Scientist: The target is a bacterial GIY-YIG nuclease family protein, possibly one domain of it; the family is known for cutting DNA. The binder is an antibody Fv, and residues are numbered straight along each chain.
Target sequence: MSWFTYLVECSDGSYYVGITKDLASRVAEHNAGKGASWTRIRRPVKLRFAQPFPSKSDARKREAEIKGWRREKKEALWRSAVNVLGSPG
Starting design, heavy then light chain: VH: EVQLVESGGGVVQPGRSLRLSCAASGFTSDSYSDHWVRQAPGKGLEWVAVIFVKGGYIYYADSVKGRFTISRDNSKSTLYLQMNNLRAEDTAVYYCARDRGGSGSGSPYNPWLLAYWGQGTLVTVSS VL: QSVLTQPPSVSAAPGQKVTISCSGSSSNIGYGEVSWYQQLPGTAPKLLIYDDNKRPSGIPDRFSGSKSGTSATLGITGLQTGDEADYYCGTLDLSKMTLVFGGGTKLTVL

Modelled complex:
Amino acid sequence: MSWFTYLVECSDGSYYVGITKDLASRVAEHNAGKGASWTRIRRPVKLRFAQPFPSKSDARKREAEIKGWRREKKEALWRSAVNVLGSPG
Amino acid sequence: EVQLVESGGGVVQPGRSLRLSCAASGFTSDSYSDHWVRQAPGKGLEWVAVIFVKGGYIYYADSVKGRFTISRDNSKSTLYLQMNNLRAEDTAVYYCARDRGGSGSGSPYNPWLLAYWGQGTLVTVSS
Amino acid sequence: QSVLTQPPSVSAAPGQKVTISCSGSSSNIGYGEVSWYQQLPGTAPKLLIYDDNKRPSGIPDRFSGSKSGTSATLGITGLQTGDEADYYCGTLDLSKMTLVFGGGTKLTVL
């Protein structure tokens, strides 16, 4: 039912933002080298942020918004209360 | 002093409905998740549902989807579990639980960590 | 059947040490932070260990936690008769987007 906008941290510390219906499968695809060209050469990746939406369209809007953010704003995102994964201390 | 207190348990026949309440007091965080967890007599813990205060996200265990509805009334600091079409296997003590909560911007926050628990309320589904 | 696997029971004498294992998968223990809960007879569960290895205020340091790969371990040293309880591990399962628990381990102090 839900689509997620998600953010992974790559092995070189860069961030990759995407959308998916299945967070675990998508992260596994990235780590198997079957996700995206950016992440394929920057494995392993770690899922840091996920925000659920009722539609693919809403998730894509959020993805586009986050992609335009500076690094520090992206980092603040996974500590925010809209992150259903949380941010352990 | 923080406190969670469940109420609304009782004995009901299969197919009937029951609504549980959980009153929260003493908490200062405005970012948290509330959960229901149940425990059948002599059995282990089974997670039932969560509601996130921020964003209103809701997830259910497969065993209760379509029959149970979690909700909140923020003005009363009260969490609810509406249980419809009850079955014998729903017999359990029902606990409400809350995560540790966020405090300030950038604080650690784990909505899947059950830091606070109520005393539980017994629901018995029996003919 | 619980998603996370724990031994059904463990036992040891007062003063001794036990460990309780919790086995999962890459979608749960391998991803998320593990919490442990203690349930004394006739009471509600309480948080014992969080974020794999951290203790809440009031929990003595003879309780410890660790995680490696897809397994987590609760350690209890200096066993006391008051430690007789059921112990549960719990964590997020990313595939289900649910909190999952182990089946529980009954600790008997003989």
Where does the antibody sit?

Colleague: On a largely greasy surface. Target residues Phe4, Leu23, Ala24, Leu47, Pro52, Val84 and Leu85 supply most of the hydrophobic area, and the tail from Gly86 to Gly89 runs alongside. The heavy chain covers Val84 and the tail, while the light chain covers Leu23, Ala24 and Leu47. Everything here, both the structures and the effects on binding, is calculated; no experiment stands behind it.

Scientist: Start with heavy P111E, in CDR-H3. Is binding predicted to be higher or lower after it?

Colleague: Lower, by a large margin, so the starting sequence remains the working design. Heavy Pro111 rests against target Leu85 and Gly86. With glutamate there, the model no longer settles on a reliable placement. A likely reason is that a negative charge suits this nonpolar spot badly.

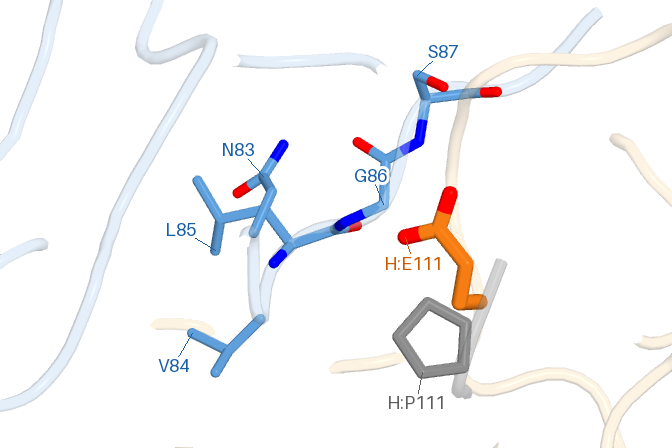
Heavy P111E laid onto the earlier design's pose, with the old side chain gray, the new one orange and target residues, including Leu85 and Gly86, blue. Here and below, any dashes link polar atoms that lie close in one sampled model; the description keeps to bonds found in a majority of the models.

Scientist: Next, heavy G106K, also in CDR-H3. Does this variant show enhanced predicted affinity over the working design?

Colleague: No, comparable, and the working design is unchanged. Heavy Gly106 only grazes target Arg79, and so does the lysine. The position probably lies too far out for its side chain to matter much.

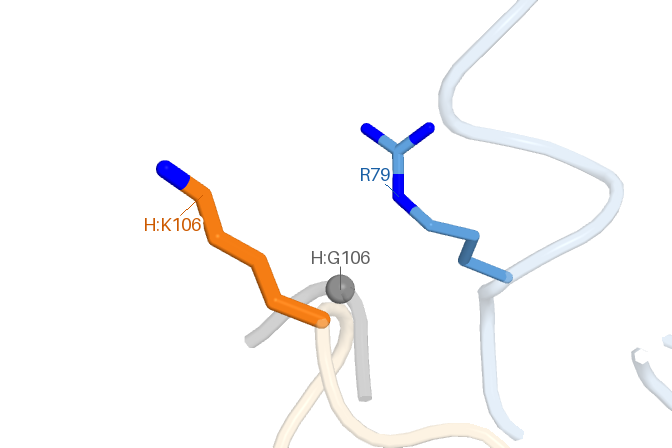
Heavy G106K beside target Arg79.

Scientist: For my report I need a short answer: what is the expected effect of heavy Y59F, in CDR-H2?

Colleague: Expected to enhance binding, and it enters the working design. Heavy Tyr59 makes only glancing contact with target Phe4, Pro52 and Val84; Phe59 sits firmly against all three. Losing the polar hydroxyl plausibly suits such a greasy pocket.

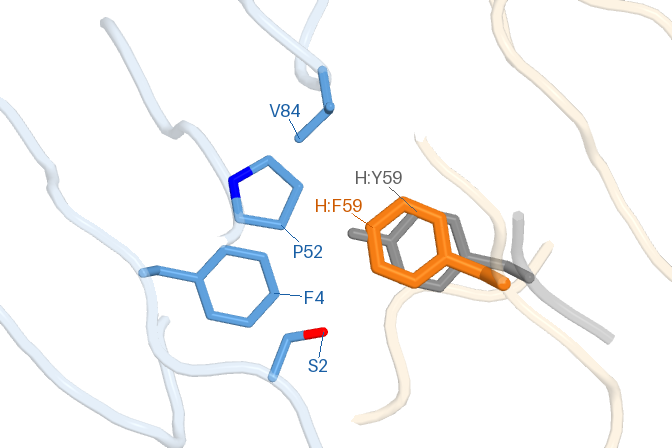
Heavy Y59F near target Phe4, Pro52 and Val84.

Scientist: Now light M97I, in CDR-L3. Is predicted binding higher or lower?

Colleague: Neither; essentially the same, so Met97 stays. Isoleucine keeps the methionine's contacts with target Phe4 and Leu23 but gives up Val84. Both side chains are hydrophobic, which may be why the exchange costs so little.

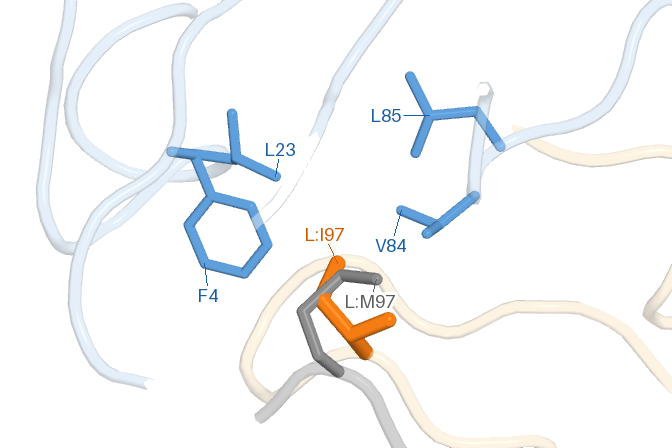
Light M97I near target Phe4, Leu23 and Val84.

Scientist: Heavy P108T, in CDR-H3: enhanced predicted affinity over the working design?

Colleague: No, comparable, and the proline is kept. Heavy Pro108 leans on target Pro88 and Gly89. Threonine merely brushes those two and Ser87, so the proline's contact seems to contribute little.

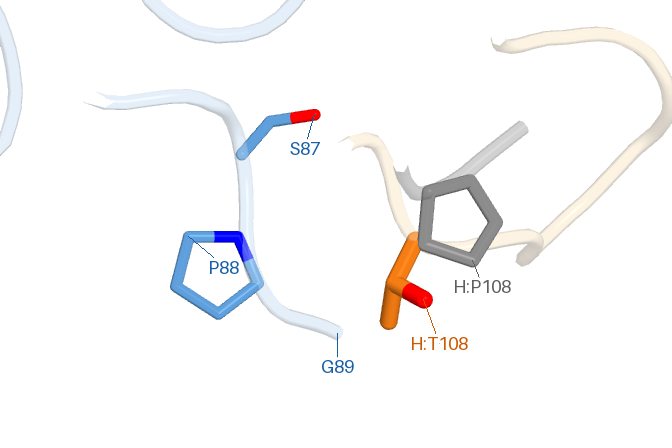
Heavy P108T near target Ser87, Pro88 and Gly89.

Scientist: This round has three substitutions in CDR-L3: light L92F, L94K and S95T. What is the expected effect on binding?

Colleague: Expected to diminish binding severely; none is carried forward. Light Leu94 is the main contact of the three, lying against target Leu23, Ala24 and Leu47, while Leu92 and Ser95 touch the target lightly. The changed loop has no dependable modelled placement. A charged lysine among hydrophobic residues is the natural suspect, but the round cannot separate it from the other two.

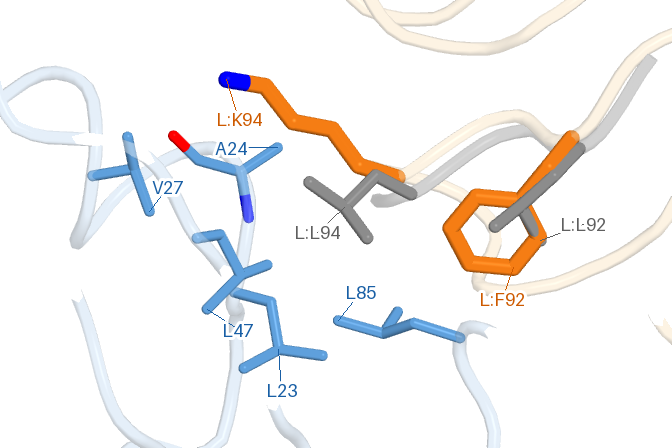
Light L94K and L92F laid onto the earlier design's pose, near target Leu23, Ala24, Leu47 and Leu85.

Scientist: Then light L94Y alone. Is binding predicted to go up or down?

Colleague: Neither; about the same, so Leu94 remains. Tyrosine meets the same target residues, Leu23, Ala24 and Leu47. Its ring apparently offers enough hydrophobic surface to stand in for leucine.

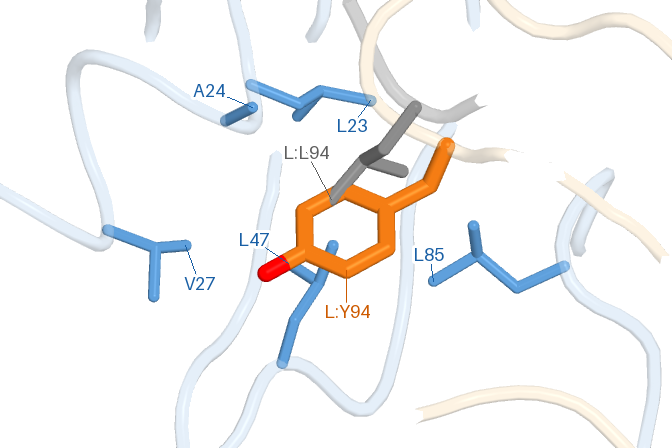
Light L94Y near target Leu23, Ala24 and Leu47.

Scientist: Another triple: heavy P108K in CDR-H3, with light Y31L and E33Y in CDR-L1. Does it show enhanced predicted affinity?

Colleague: Yes, enhanced, and all three join the working design. Heavy Lys108 keeps target Gly89 but leaves Pro88. Light Leu31 moves from Leu47 to Ala24. Light Glu33 has no steady contact, whereas Tyr33 lies against Pro88. Elsewhere, the side chains of light Asp51 and Lys54 now hydrogen-bond to the backbone of Gly89. Swapping an idle charge for an aromatic ring beside a proline may help, but the credit belongs to the trio.

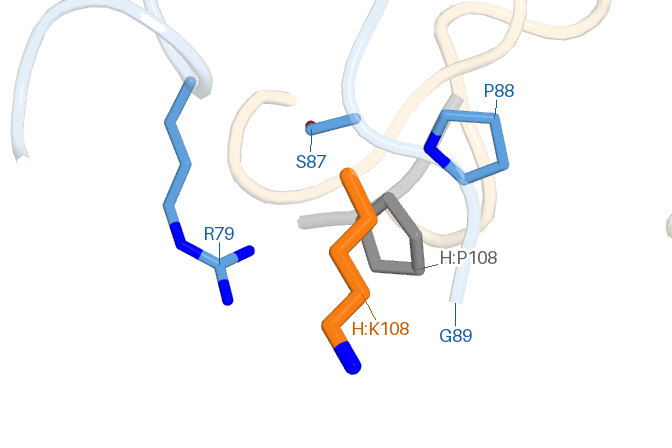
Heavy P108K near target Ser87, Pro88 and Gly89.

Scientist: Heavy F52M in CDR-H2, heavy W112L in CDR-H3 and light L94F in CDR-L3. What is the expected effect?

Colleague: Expected to diminish binding, again by a large margin, so the working design stands. Heavy Phe52 covers target Val84, and the side chain of heavy Trp112 hydrogen-bonds to that residue's backbone. Light Leu94 holds Leu23 and Ala24. The variant has no trustworthy pose. Leucine cannot replace tryptophan's side-chain hydrogen bond, which may contribute, but the three effects are not separated.

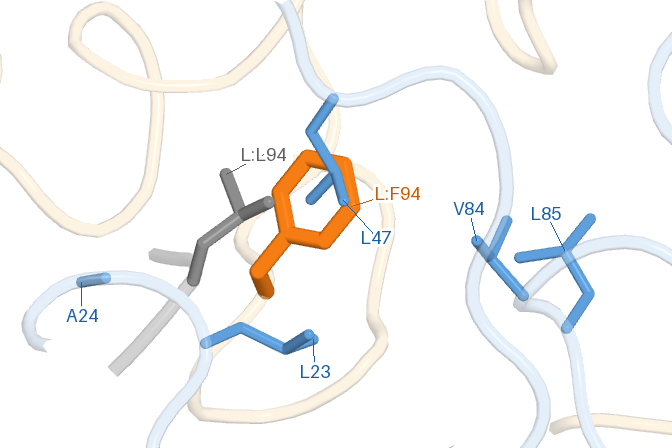
Light L94F near target Leu23, Ala24 and Leu47.

Scientist: Heavy F52H, heavy Y109K and light L94W, at two of the same positions plus CDR-H3. Is predicted binding higher or lower?

Colleague: Neither; essentially the same, and none is kept. Heavy His52 shifts from target Val84 to Ala81. Heavy Lys109 loses Gly86 but keeps its backbone-to-backbone hydrogen bond with Ser87. Light Trp94 drops Leu23, holds Ala24 and reaches Leu47 and Leu85. That broad, hydrophobic ring may offset losses on the heavy side, though a combined result can hide opposing effects.

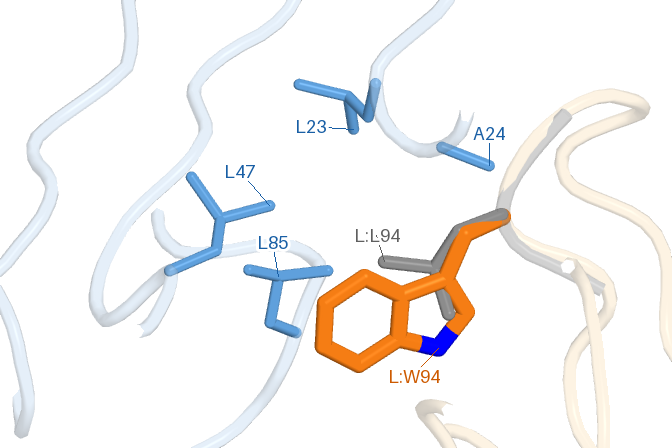
Light L94W near target Leu23, Ala24, Leu47 and Leu85.

Scientist: Heavy F59Y puts the original tyrosine back. Does it show enhanced predicted affinity over the working design?

Colleague: No, diminished, so Phe59 stays. The tyrosine touches target Val84 but loses Phe4 and Pro52. This mirrors the earlier round in the opposite direction, and the same inference fits: the added hydroxyl is a poor match for that pocket.

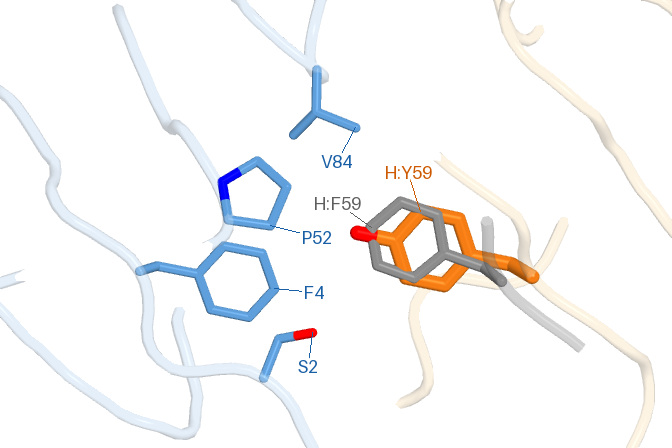
Heavy F59Y near target Phe4, Pro52 and Val84.

Scientist: Heavy S107G in CDR-H3, light L31F in CDR-L1 and light L94I in CDR-L3. The expected effect?

Colleague: Expected to have no effect, and the working design is unchanged. Heavy Ser107 gives up a backbone hydrogen bond to target Ser87 on becoming glycine. Light Phe31 trades Ala24 for Leu47 and Leu85, while Ile94 keeps only Ala24. The light-chain bonds to Gly89 vanish too. The contacts don't show clearly why so many losses cost nothing; Phe31's new hydrophobic contacts may compensate.

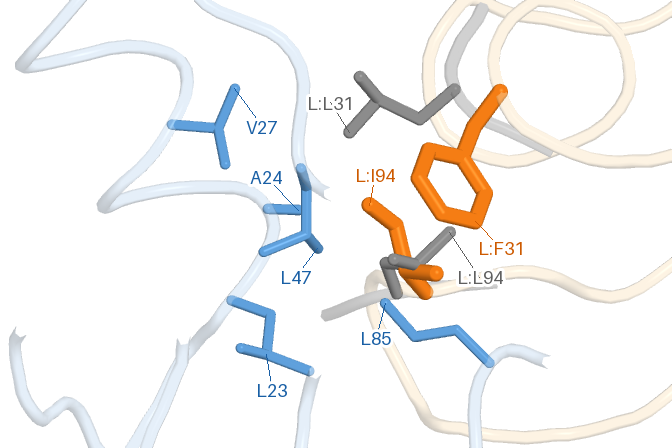
Light L94I and L31F near target Leu23, Ala24, Leu47 and Leu85.

Scientist: Heavy Y109F in CDR-H3, light Y33F in CDR-L1 and light S95A in CDR-L3. Is binding predicted to be higher or lower?

Colleague: Lower, so all three are dropped. Heavy Phe109 moves from target Gly86 to Ala81 but keeps its backbone bond with Ser87. Light Phe33 still covers Pro88. Light Ser95 hydrogen-bonds to Asp22, and alanine cannot do so through its side chain. That lost bond is a plausible cause, not an isolated one.

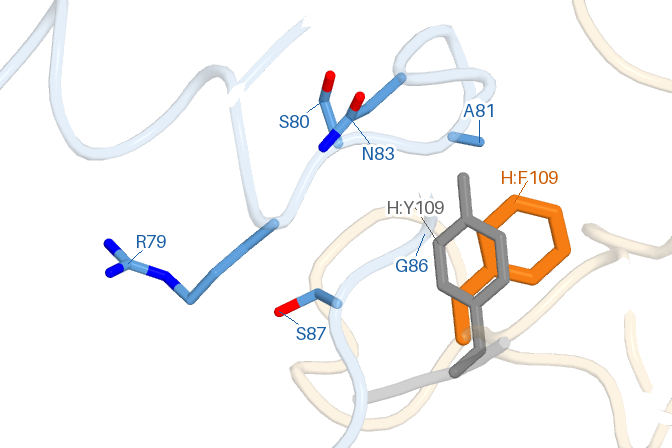
Heavy Y109F near target Ala81, Gly86 and Ser87.

Scientist: Heavy G55T, in CDR-H2. Does it show enhanced predicted affinity?

Colleague: Yes, enhanced, and Thr55 enters the working design. Heavy Gly55 has no steady contact with the target; threonine reaches Ala81 and Val82. A small side chain probably fills space that glycine leaves empty.

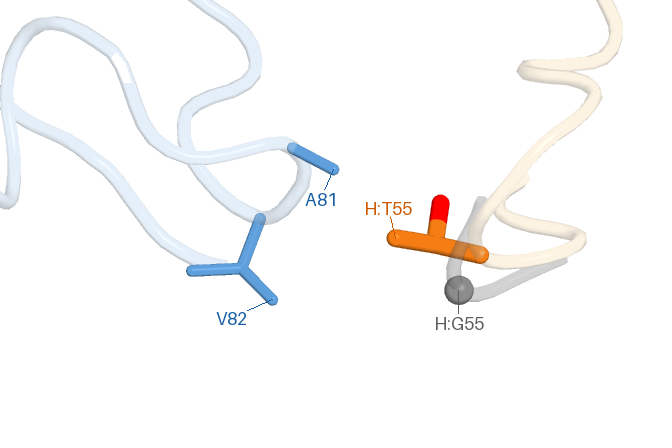
Heavy G55T near target Ala81 and Val82.

Scientist: Heavy F52I in CDR-H2, light L31I in CDR-L1 and light D51N in CDR-L2. What should I report as the expected effect?

Colleague: Expected to diminish binding, and heavily; the working design stays put. Heavy Ile52 still meets target Val84, but light Ile31 loses Ala24. Light Asn51 loses the hydrogen bond to Gly89's backbone, and Lys54's bond goes with it. Those Gly89 bonds also vanish in the neutral S107G round, so their loss alone may not explain the drop. The contacts leave the cause open.

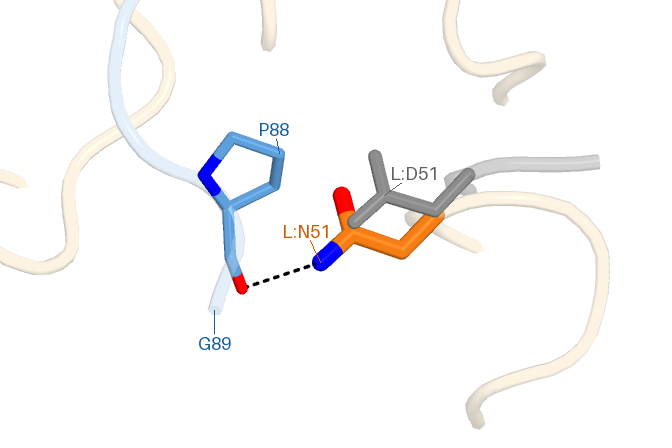
Light D51N near target Pro88 and Gly89.

Scientist: Heavy Y109F again, this time by itself. Is predicted binding higher or lower?

Colleague: Neither; essentially the same, so Tyr109 remains. Phenylalanine keeps both target Gly86 and the backbone bond with Ser87, though heavy Ser107 loses its own bond to Ser87. The tyrosine's hydroxyl seems dispensable. That shifts suspicion for the earlier triple's drop towards Y33F or S95A, with the caution that the working design has since changed.

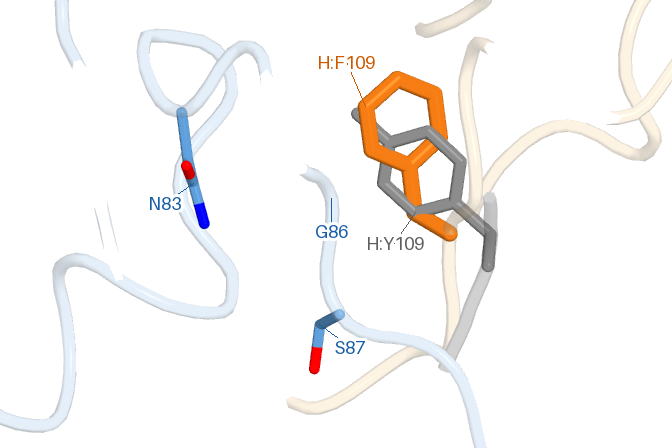
Heavy Y109F near target Gly86 and Ser87.

Scientist: Where does that leave the working design?

Colleague: The best design carries heavy G55T, Y59F and P108K with light Y31L and E33Y. Its predicted binding is far stronger than the starting design's.
Final design, heavy then light chain: VH: EVQLVESGGGVVQPGRSLRLSCAASGFTSDSYSDHWVRQAPGKGLEWVAVIFVKTGYIFYADSVKGRFTISRDNSKSTLYLQMNNLRAEDTAVYYCARDRGGSGSGSKYNPWLLAYWGQGTLVTVSS VL: QSVLTQPPSVSAAPGQKVTISCSGSSSNIGLGYVSWYQQLPGTAPKLLIYDDNKRPSGIPDRFSGSKSGTSATLGITGLQTGDEADYYCGTLDLSKMTLVFGGGTKLTVL

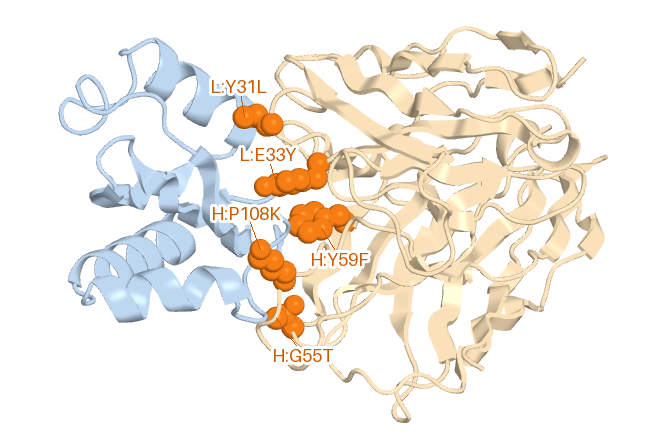
The whole final complex, with the target pale blue, the binder pale orange and the side chains that differ from the start as orange spheres.

Scientist: So what does this target want from a binder?

Colleague: The predictions favor hydrophobic side chains over its greasy patches. The clearest lesson is heavy 59, where phenylalanine beats tyrosine in both directions against Phe4, Pro52 and Val84. Heavy 55 favors threonine over glycine beside Ala81 and Val82. Heavy 111 favors proline by Leu85 and Gly86, and glutamate is to be avoided there.

Light 94 accepts leucine or tyrosine near Leu23 and Ala24; tryptophan and isoleucine appear only in neutral combinations. Lysine and phenylalanine there fall in badly losing triples, so neither is judged alone. Light 97 takes methionine or isoleucine.

Around the tail, light Tyr33 covers Pro88, and heavy Lys108 and light Leu31 share in that round's gain. Keeping heavy Trp112 for Val84's backbone and light Ser95 for Asp22 looks prudent, though neither is tested alone. The same doubt covers heavy Phe52 and light Asp51. Heavy 106 and 109 are more forgiving: lysine at 106 and phenylalanine at 109 change little.